The surface that the binder covers on its target, an Sm domain-containing protein, is built mainly from β-strands. It offers backbone groups for hydrogen bonding and a patch of leucine, valine and phenylalanine side chains, along with a glutamate, a tyrosine and a histidine.

The target sequence is MGMEMSEEEKSASKPTSPQFIPKFKGKKVVIRLISGGQPVIGTIESFNPYEILLQTAKGQLLVFKHAIATMEVSDEPRGYKPGT

The starting design, a minibinder of 67 residues, is SILRELRAAAREALHVALAKGAPEGGPMPLTPRGVERFFRRYAPYLRDHPRLLRRFERARRRFIASQ

Co-folded model of the target and the binder:
């Protein structure tokens, strides 16, 4: 099972850290917490190995990685035009 | 930066509190009220970590002043 290594982030010099931050920056996500409750909905502003900074309707929210049960990433295209 | 310092202090405070049996309290909203609520939730678990508590208090204060 290969992982895509498209880009390296220079922020941490941690090769085992998530290097998908540029790939997910600006993506809409739905995060369900291990504690339950309402899901957290927002767009990803940044990652590091320990937390995700989200932009939400109520402002910026710091979500700690160990508290995440699931994360669904939006892949809806907008104005998609391949080949142009 | 002020946000980086707050994130680091909050992360360490959370780690210590969870190790002591604190329940998961959810994310930290980056507003004065959200940061204060997060601090109050975990500060009681940091009584034997006074340097961390002081660091978190300082980071909280700096963040709130910057808003």
């Amino acid at each position: 099972m290969g992982m895509e290594m498209s880009e390296e982030e220079k922020s941490a010099s941690k090769p085992t850290s998530p290097q998908f931050i540029p790939k997910f920056k600006g993506k809409k996500v739905v995060i369900r917490l291990i504690s339950g409750g309402q899901p957290v909905i927002g767009t990803i502003e940044s990652f590091n190995p320990y937390e995700i900074l989200l932009q939400t309707a109520k402002g910026q929210l710091l979500v700690f990685k160990h508290a995440i049960a699931t994360m669904e990433v939006s892949d809806e295209p907008r104005g998609y035009k391949p080949g142009t | 930066s002020i946000l980086r310092e707050l994130r680091a202090a909050a992360r360490e405070a959370l780690h210590v509190a969870l190790a002591k049996g604190a329940p998961e309290g959810g994310p930290m909203p980056l507003t004065p009220r959200g940061v204060e609520r997060f601090f109050r939730r975990y500060a009681p678990y940091l009584r034997d970590h006074p340097r961390l508590l002081r660091r978190f208090e300082r980071a909280r204060r700096r963040f709130i002043a910057s808003q």

On the binder's first helix, Arg7 and Arg11 form salt bridges with target Glu51, while Leu14 and Leu18 lie against target His66. A short binder strand, Pro27 to Pro29, runs beside target Leu61 to Val63, and Phe38 of the second helix meets target Phe64. All structures and changes in binding described here are computed predictions rather than measurements. Each design carries substitutions in the binder and is compared with the parent sequence, the best design up to that point.

Substituting leucine 30 to asparagine is predicted to destabilize the complex greatly. Leu30, in the loop after the binder's strand, rests against target Gln60 and shares a backbone hydrogen bond with it. The variant cannot be placed reliably, which suggests that a polar amide is a poor replacement for this aliphatic side chain.

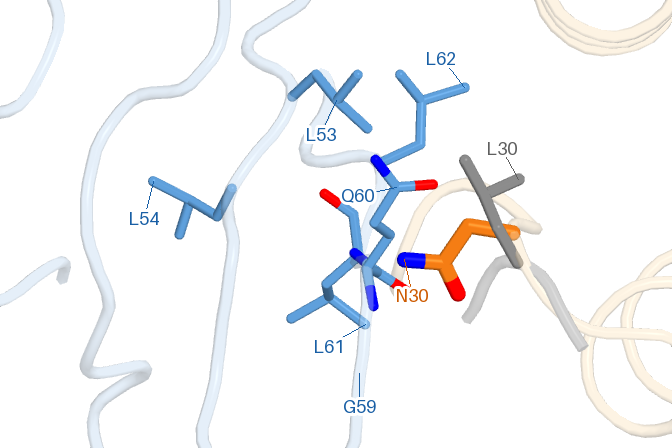
Leucine 30 to asparagine is overlaid on the parent's pose near target Leu53, Gln60 and Leu62, with the old side chain gray, the new one orange and target residues blue. Here and below, any dashes link polar atoms that lie close in one sampled model; the discussion ignores those that don't recur across predictions.

Changing glutamate 24 to proline is expected to leave the binder about as potent as the parent sequence, which is retained. This loop residue trades a hydrogen bond to target His66 for glancing contact with target Ile34 and His66, and binder Pro27 leaves target Leu33. The hydrogen bond appears dispensable.

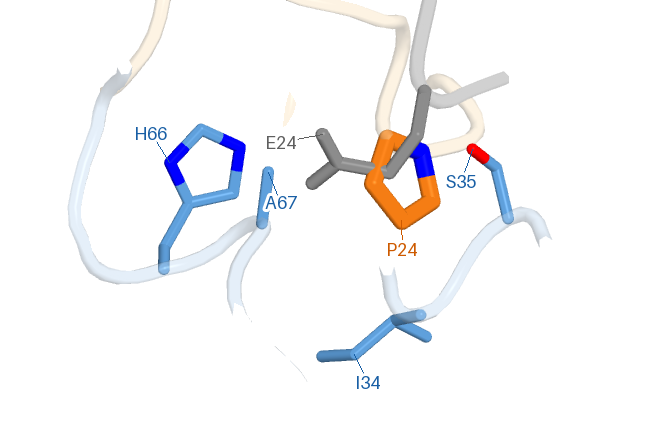
Glutamate 24 to proline is shown beside target Ile34 and His66.

With the substitution of leucine 30 to phenylalanine, the modelled complex forms far less readily. No dependable pose shows what becomes of the contacts with target Gln60. Phenylalanine is also nonpolar, so size or shape probably matters here.

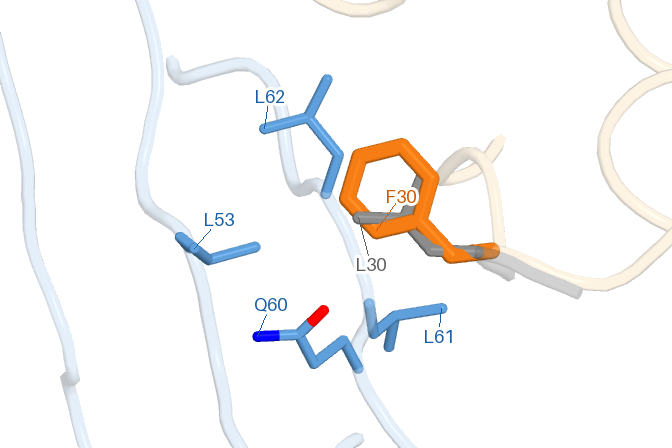
Leucine 30 to phenylalanine is shown near target Leu53, Gln60 and Leu62.

Judged against the parent sequence, a design combining leucine 14 to threonine with leucine 30 to phenylalanine has a much looser predicted hold. Leu14 normally covers target Phe64 and His66, but this variant's placement is uncertain. Since Phe30 is damaging alone, the effect of threonine cannot be read.

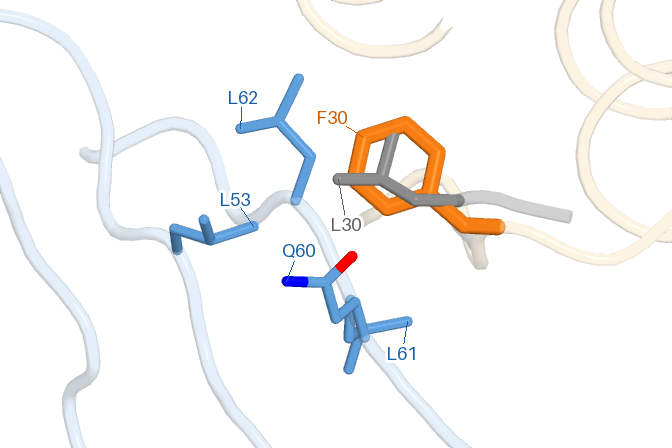
Leucine 30 to phenylalanine, one of the paired substitutions, appears with target Gln60 and Leu62.

Together, methionine 28 to valine and leucine 30 to asparagine strongly destabilize the computed complex. Met28 pairs its backbone with target Leu62 and also packs against it. No credible arrangement emerges for the variant, and Asn30 could account for that without any contribution from valine.

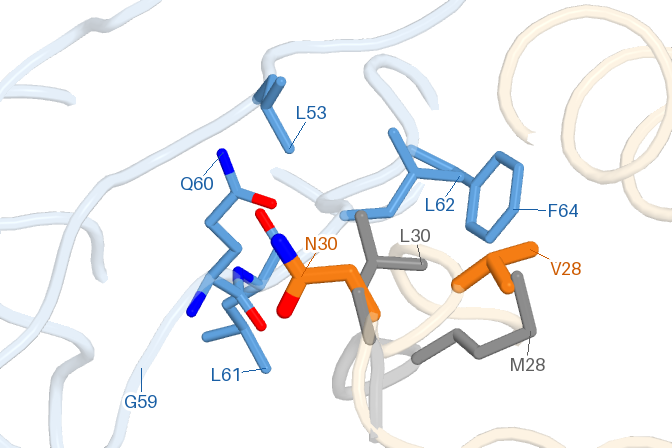
Methionine 28 to valine and leucine 30 to asparagine are overlaid on the parent's pose beside target Gln60, Leu62 and Phe64.

Substituting leucine 30 to tyrosine is predicted to render the binder far less potent. The defined contact with target Gln60 again gives way to an uncertain pose. As with phenylalanine, a rigid ring seems ill suited to the space that leucine fills.

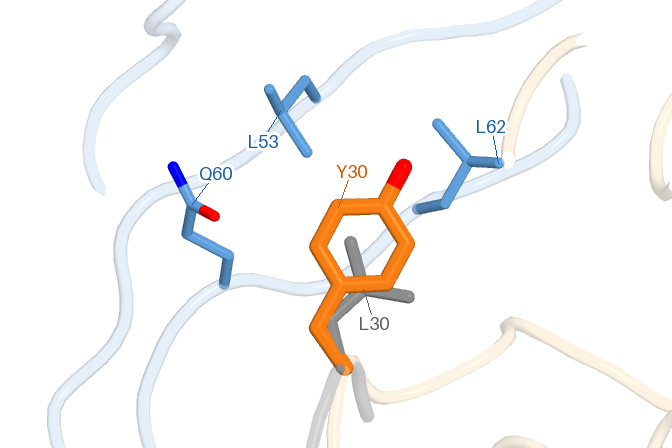
Leucine 30 to tyrosine is shown with target Leu53, Gln60 and Leu62.

When glutamate 24 to glycine is paired with proline 29 to threonine, the complex is expected to form less readily. Gly24 loses the hydrogen bond to target His66 and only grazes target Ile34. Thr29 keeps proline's contact with target Leu61, and binder Arg11 gains one with target Phe64. Both substitutions free the backbone, which may make it costlier to order, but their effects cannot be separated.

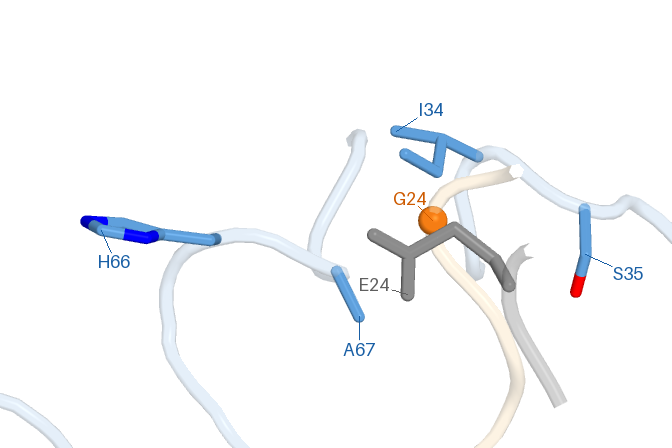
Glutamate 24 to glycine is shown near target Ile34 and His66.

The arginine 11 to asparagine design has a far looser modelled hold than the parent sequence. Asn11 still touches target Tyr50, and both it and binder Ala10 now reach target Phe64, but the salt bridge to target Glu51 is gone. The added packing apparently cannot replace a long, positively charged side chain reaching that carboxylate.

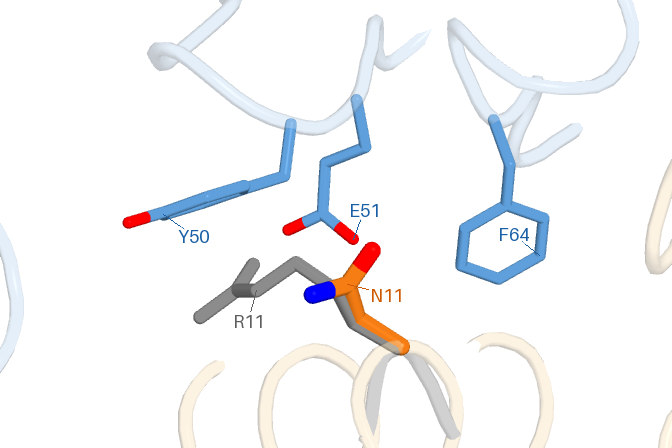
Arginine 11 to asparagine is shown with target Tyr50, Glu51 and Phe64, the parent binder overlaid on the new pose.

Changing glutamate 24 to glutamine leaves the predicted stability essentially unchanged, and the parent sequence stays. The neutral amide settles against target Ile34 instead of hydrogen bonding to target His66, further evidence that neither the charge nor that bond is essential.

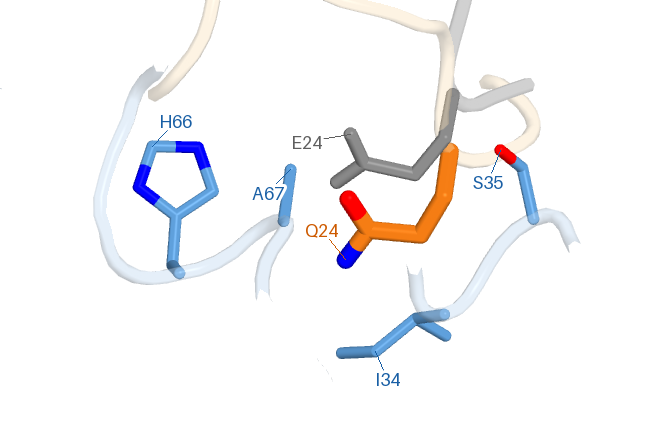
Glutamate 24 to glutamine is shown beside target Ile34 and His66.

Combining leucine 18 to histidine with proline 27 to phenylalanine is expected to make the binder less potent. His18 gives up leucine's contact with target His66, while Phe27 adds target Val40 to the existing contacts with target Leu33, Leu61 and Val63. Elsewhere, target Phe64 gains packing from binder Arg11 and a backbone hydrogen bond from binder Gly26, and binder Leu30 reaches target Leu62. However, Arg11 loses its salt bridge and binder Met28 its packing against target Leu62. These losses may outweigh the gains, though neither substitution can be singled out.

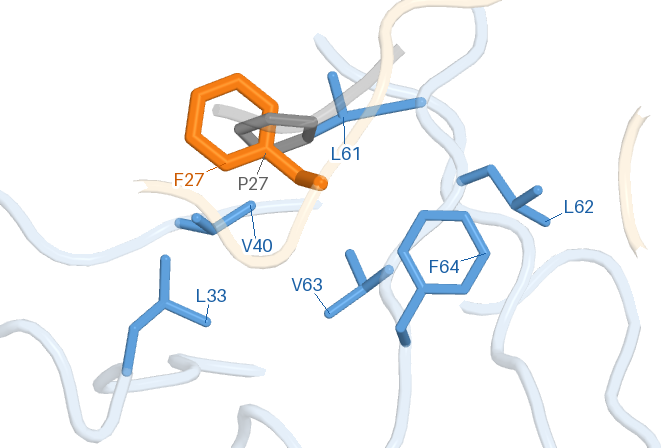
Proline 27 to phenylalanine is shown among target Leu33, Val40, Leu61 and Val63.

On substituting glutamate 24 to tryptophan, the computed complex forms less readily. The indole lies against target Ala67, and the hydrogen bond to target His66 disappears. Proline and glutamine shed that bond with little effect, so bulk is the likelier cause.

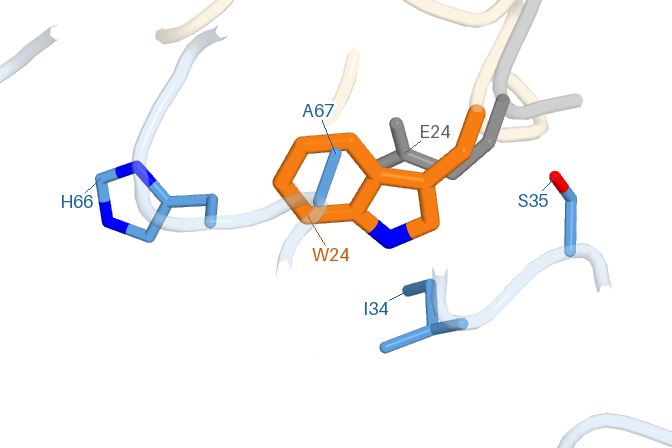
Glutamate 24 to tryptophan is shown near target His66 and Ala67.

Relative to the parent sequence, the methionine 28 to tyrosine design has a much weaker predicted grip. It adopts no trustworthy pose. Flexible methionine may fit against target Leu62 while allowing the backbones to pair, in a way that a stiff ring cannot match.

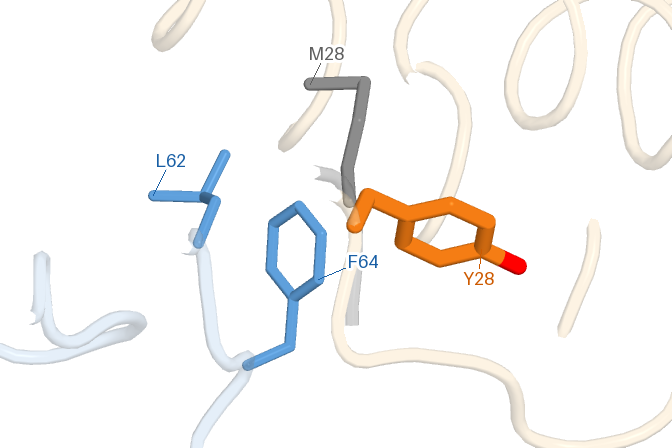
Methionine 28 to tyrosine is shown with target Leu62 and Phe64.

The substitution of glycine 25 to alanine stabilizes the modelled complex, and this design becomes the parent sequence. Neither residue touches the target consistently, so contacts do not explain the gain. Alanine may restrict the loop to conformations that suit binding.

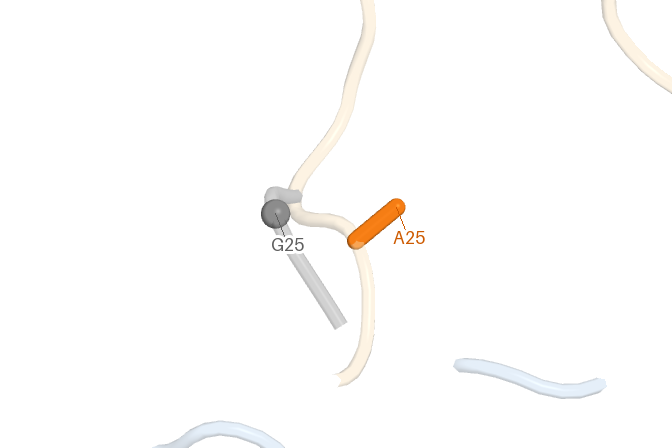
Glycine 25 to alanine is shown with no target residue near enough to draw.

Arginine 7 to lysine, together with histidine 15 to phenylalanine, is predicted to render the binder more potent, and both are carried forward. Lys7 stays against target Leu62 but lacks arginine's salt bridge to target Glu51. Phe15 rests on target His66, whereas His15 had no lasting contact. The new ring packing is a plausible source of the gain, although neither substitution is tested alone.

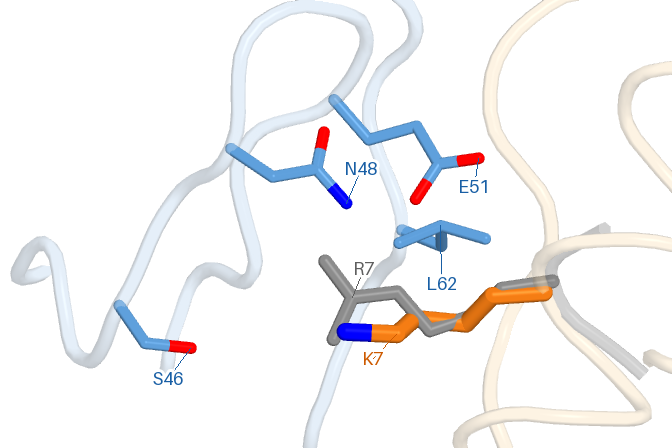
Arginine 7 to lysine is shown near target Asn48, Glu51 and Leu62.

After a change of leucine 3 to glutamate, the complex is expected to form far less readily. Leu3 only brushes target Leu53, and the variant has no reliable placement. So slight a contact hardly explains the loss, but a charge may be unwelcome beside that nonpolar residue or may disturb the binder's own fold.

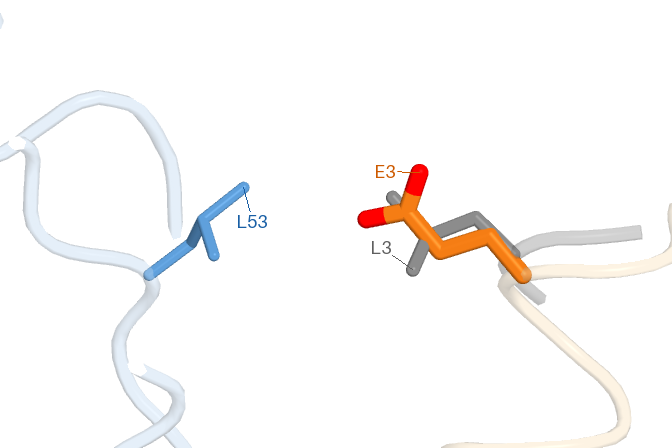
Leucine 3 to glutamate is shown beside target Leu53.

A design with leucine 30 to methionine and phenylalanine 38 to methionine has a far looser computed hold than the parent sequence. Met30 preserves the interactions with target Gln60 and adds target Leu62, whereas Met38 loses phenylalanine's contact with target Phe64. Lost aromatic packing may be responsible, but position 30 is itself sensitive to substitution.

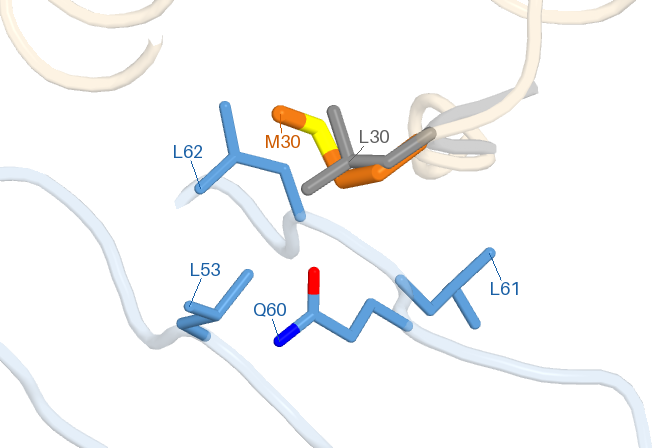
Leucine 30 to methionine is shown with target Gln60 and Leu62, the parent binder overlaid on the new pose.

Substituting leucine 14 to arginine is predicted to destabilize the complex. Arg14 still meets target Phe64 but no longer target His66, which also loses its packing with binder Leu18 and its hydrogen bond with binder Glu24. A long, charged side chain seems to unsettle the whole cluster.

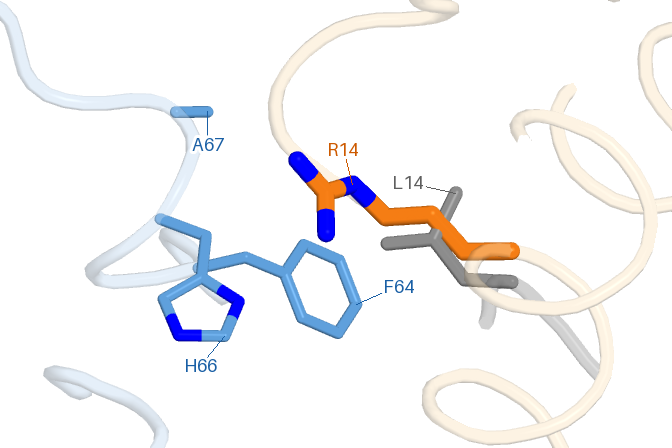
Leucine 14 to arginine is shown with target Phe64, His66 and Ala67.

Changing proline 27 to threonine is expected to make the binder more potent, and the substitution joins the parent sequence. Thr27 keeps the contacts with target Leu33, Leu61 and Val63, while binder Gly26 gains a backbone hydrogen bond to target Phe64. Threonine is β-branched and favors extended conformations, so it probably lengthens the strand pairing without sacrificing packing.

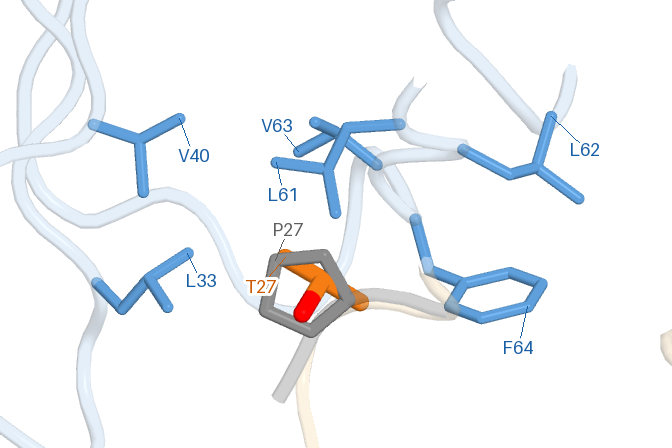
Proline 27 to threonine is shown among target Leu33, Leu61, Val63 and Phe64.

With leucine 14 to tyrosine and methionine 28 to phenylalanine, the modelled complex forms much less readily. Phe28 retains the backbone bond and packing with target Leu62, and Tyr14 still touches target Phe64. Target His66, however, loses its contacts with binder residues 14, 18 and 24. The resemblance to Arg14 implicates position 14, although the Tyr28 result suggests that a ring at position 28 could also contribute.

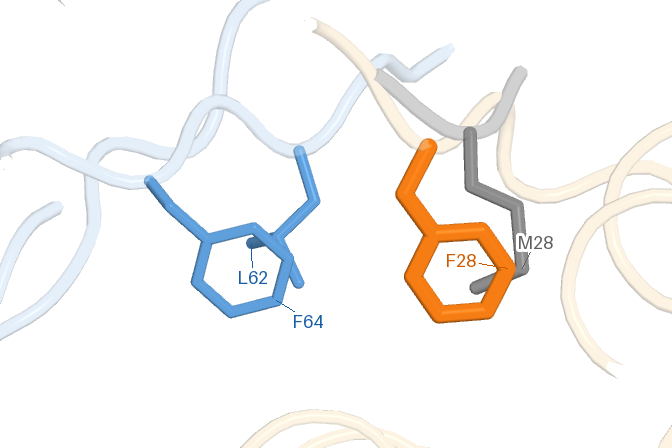
Methionine 28 to phenylalanine is shown beside target Leu62 and Phe64.

The best design overall carries Lys7, Phe15, Ala25 and Thr27. It has a confidently modelled interface and is predicted to bind far better than the starting design.

Its sequence is SILRELKAAAREALFVALAKGAPEAGTMPLTPRGVERFFRRYAPYLRDHPRLLRRFERARRRFIASQ

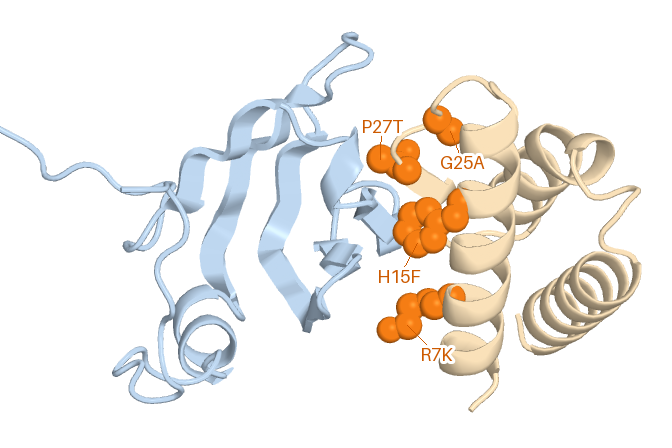
The whole complex is shown with the target pale blue, the binder pale orange and the side chains that differ from the start as orange spheres.

The predictions favor a binder whose residues 26, 28 and 30 pair with the backbone of target Phe64, Leu62 and Gln60. This segment does best with compact threonine at position 27, flexible methionine at 28 and leucine at 30, preceded by alanine at 25. On the helices, the predictions favor a positively charged Arg11 reaching target Glu51, and nonpolar Leu14, Phe15, Leu18 and Phe38 around target Phe64 and His66, though the evidence for the last three comes only from paired substitutions. Binder position 7 can forgo its salt bridge, at least alongside Phe15, and position 24 tolerates glutamine or proline. The substitutions to avoid are aromatic rings at 28 or 30, asparagine at 11 or 30, tryptophan at 24, and charged residues in place of Leu3 or Leu14.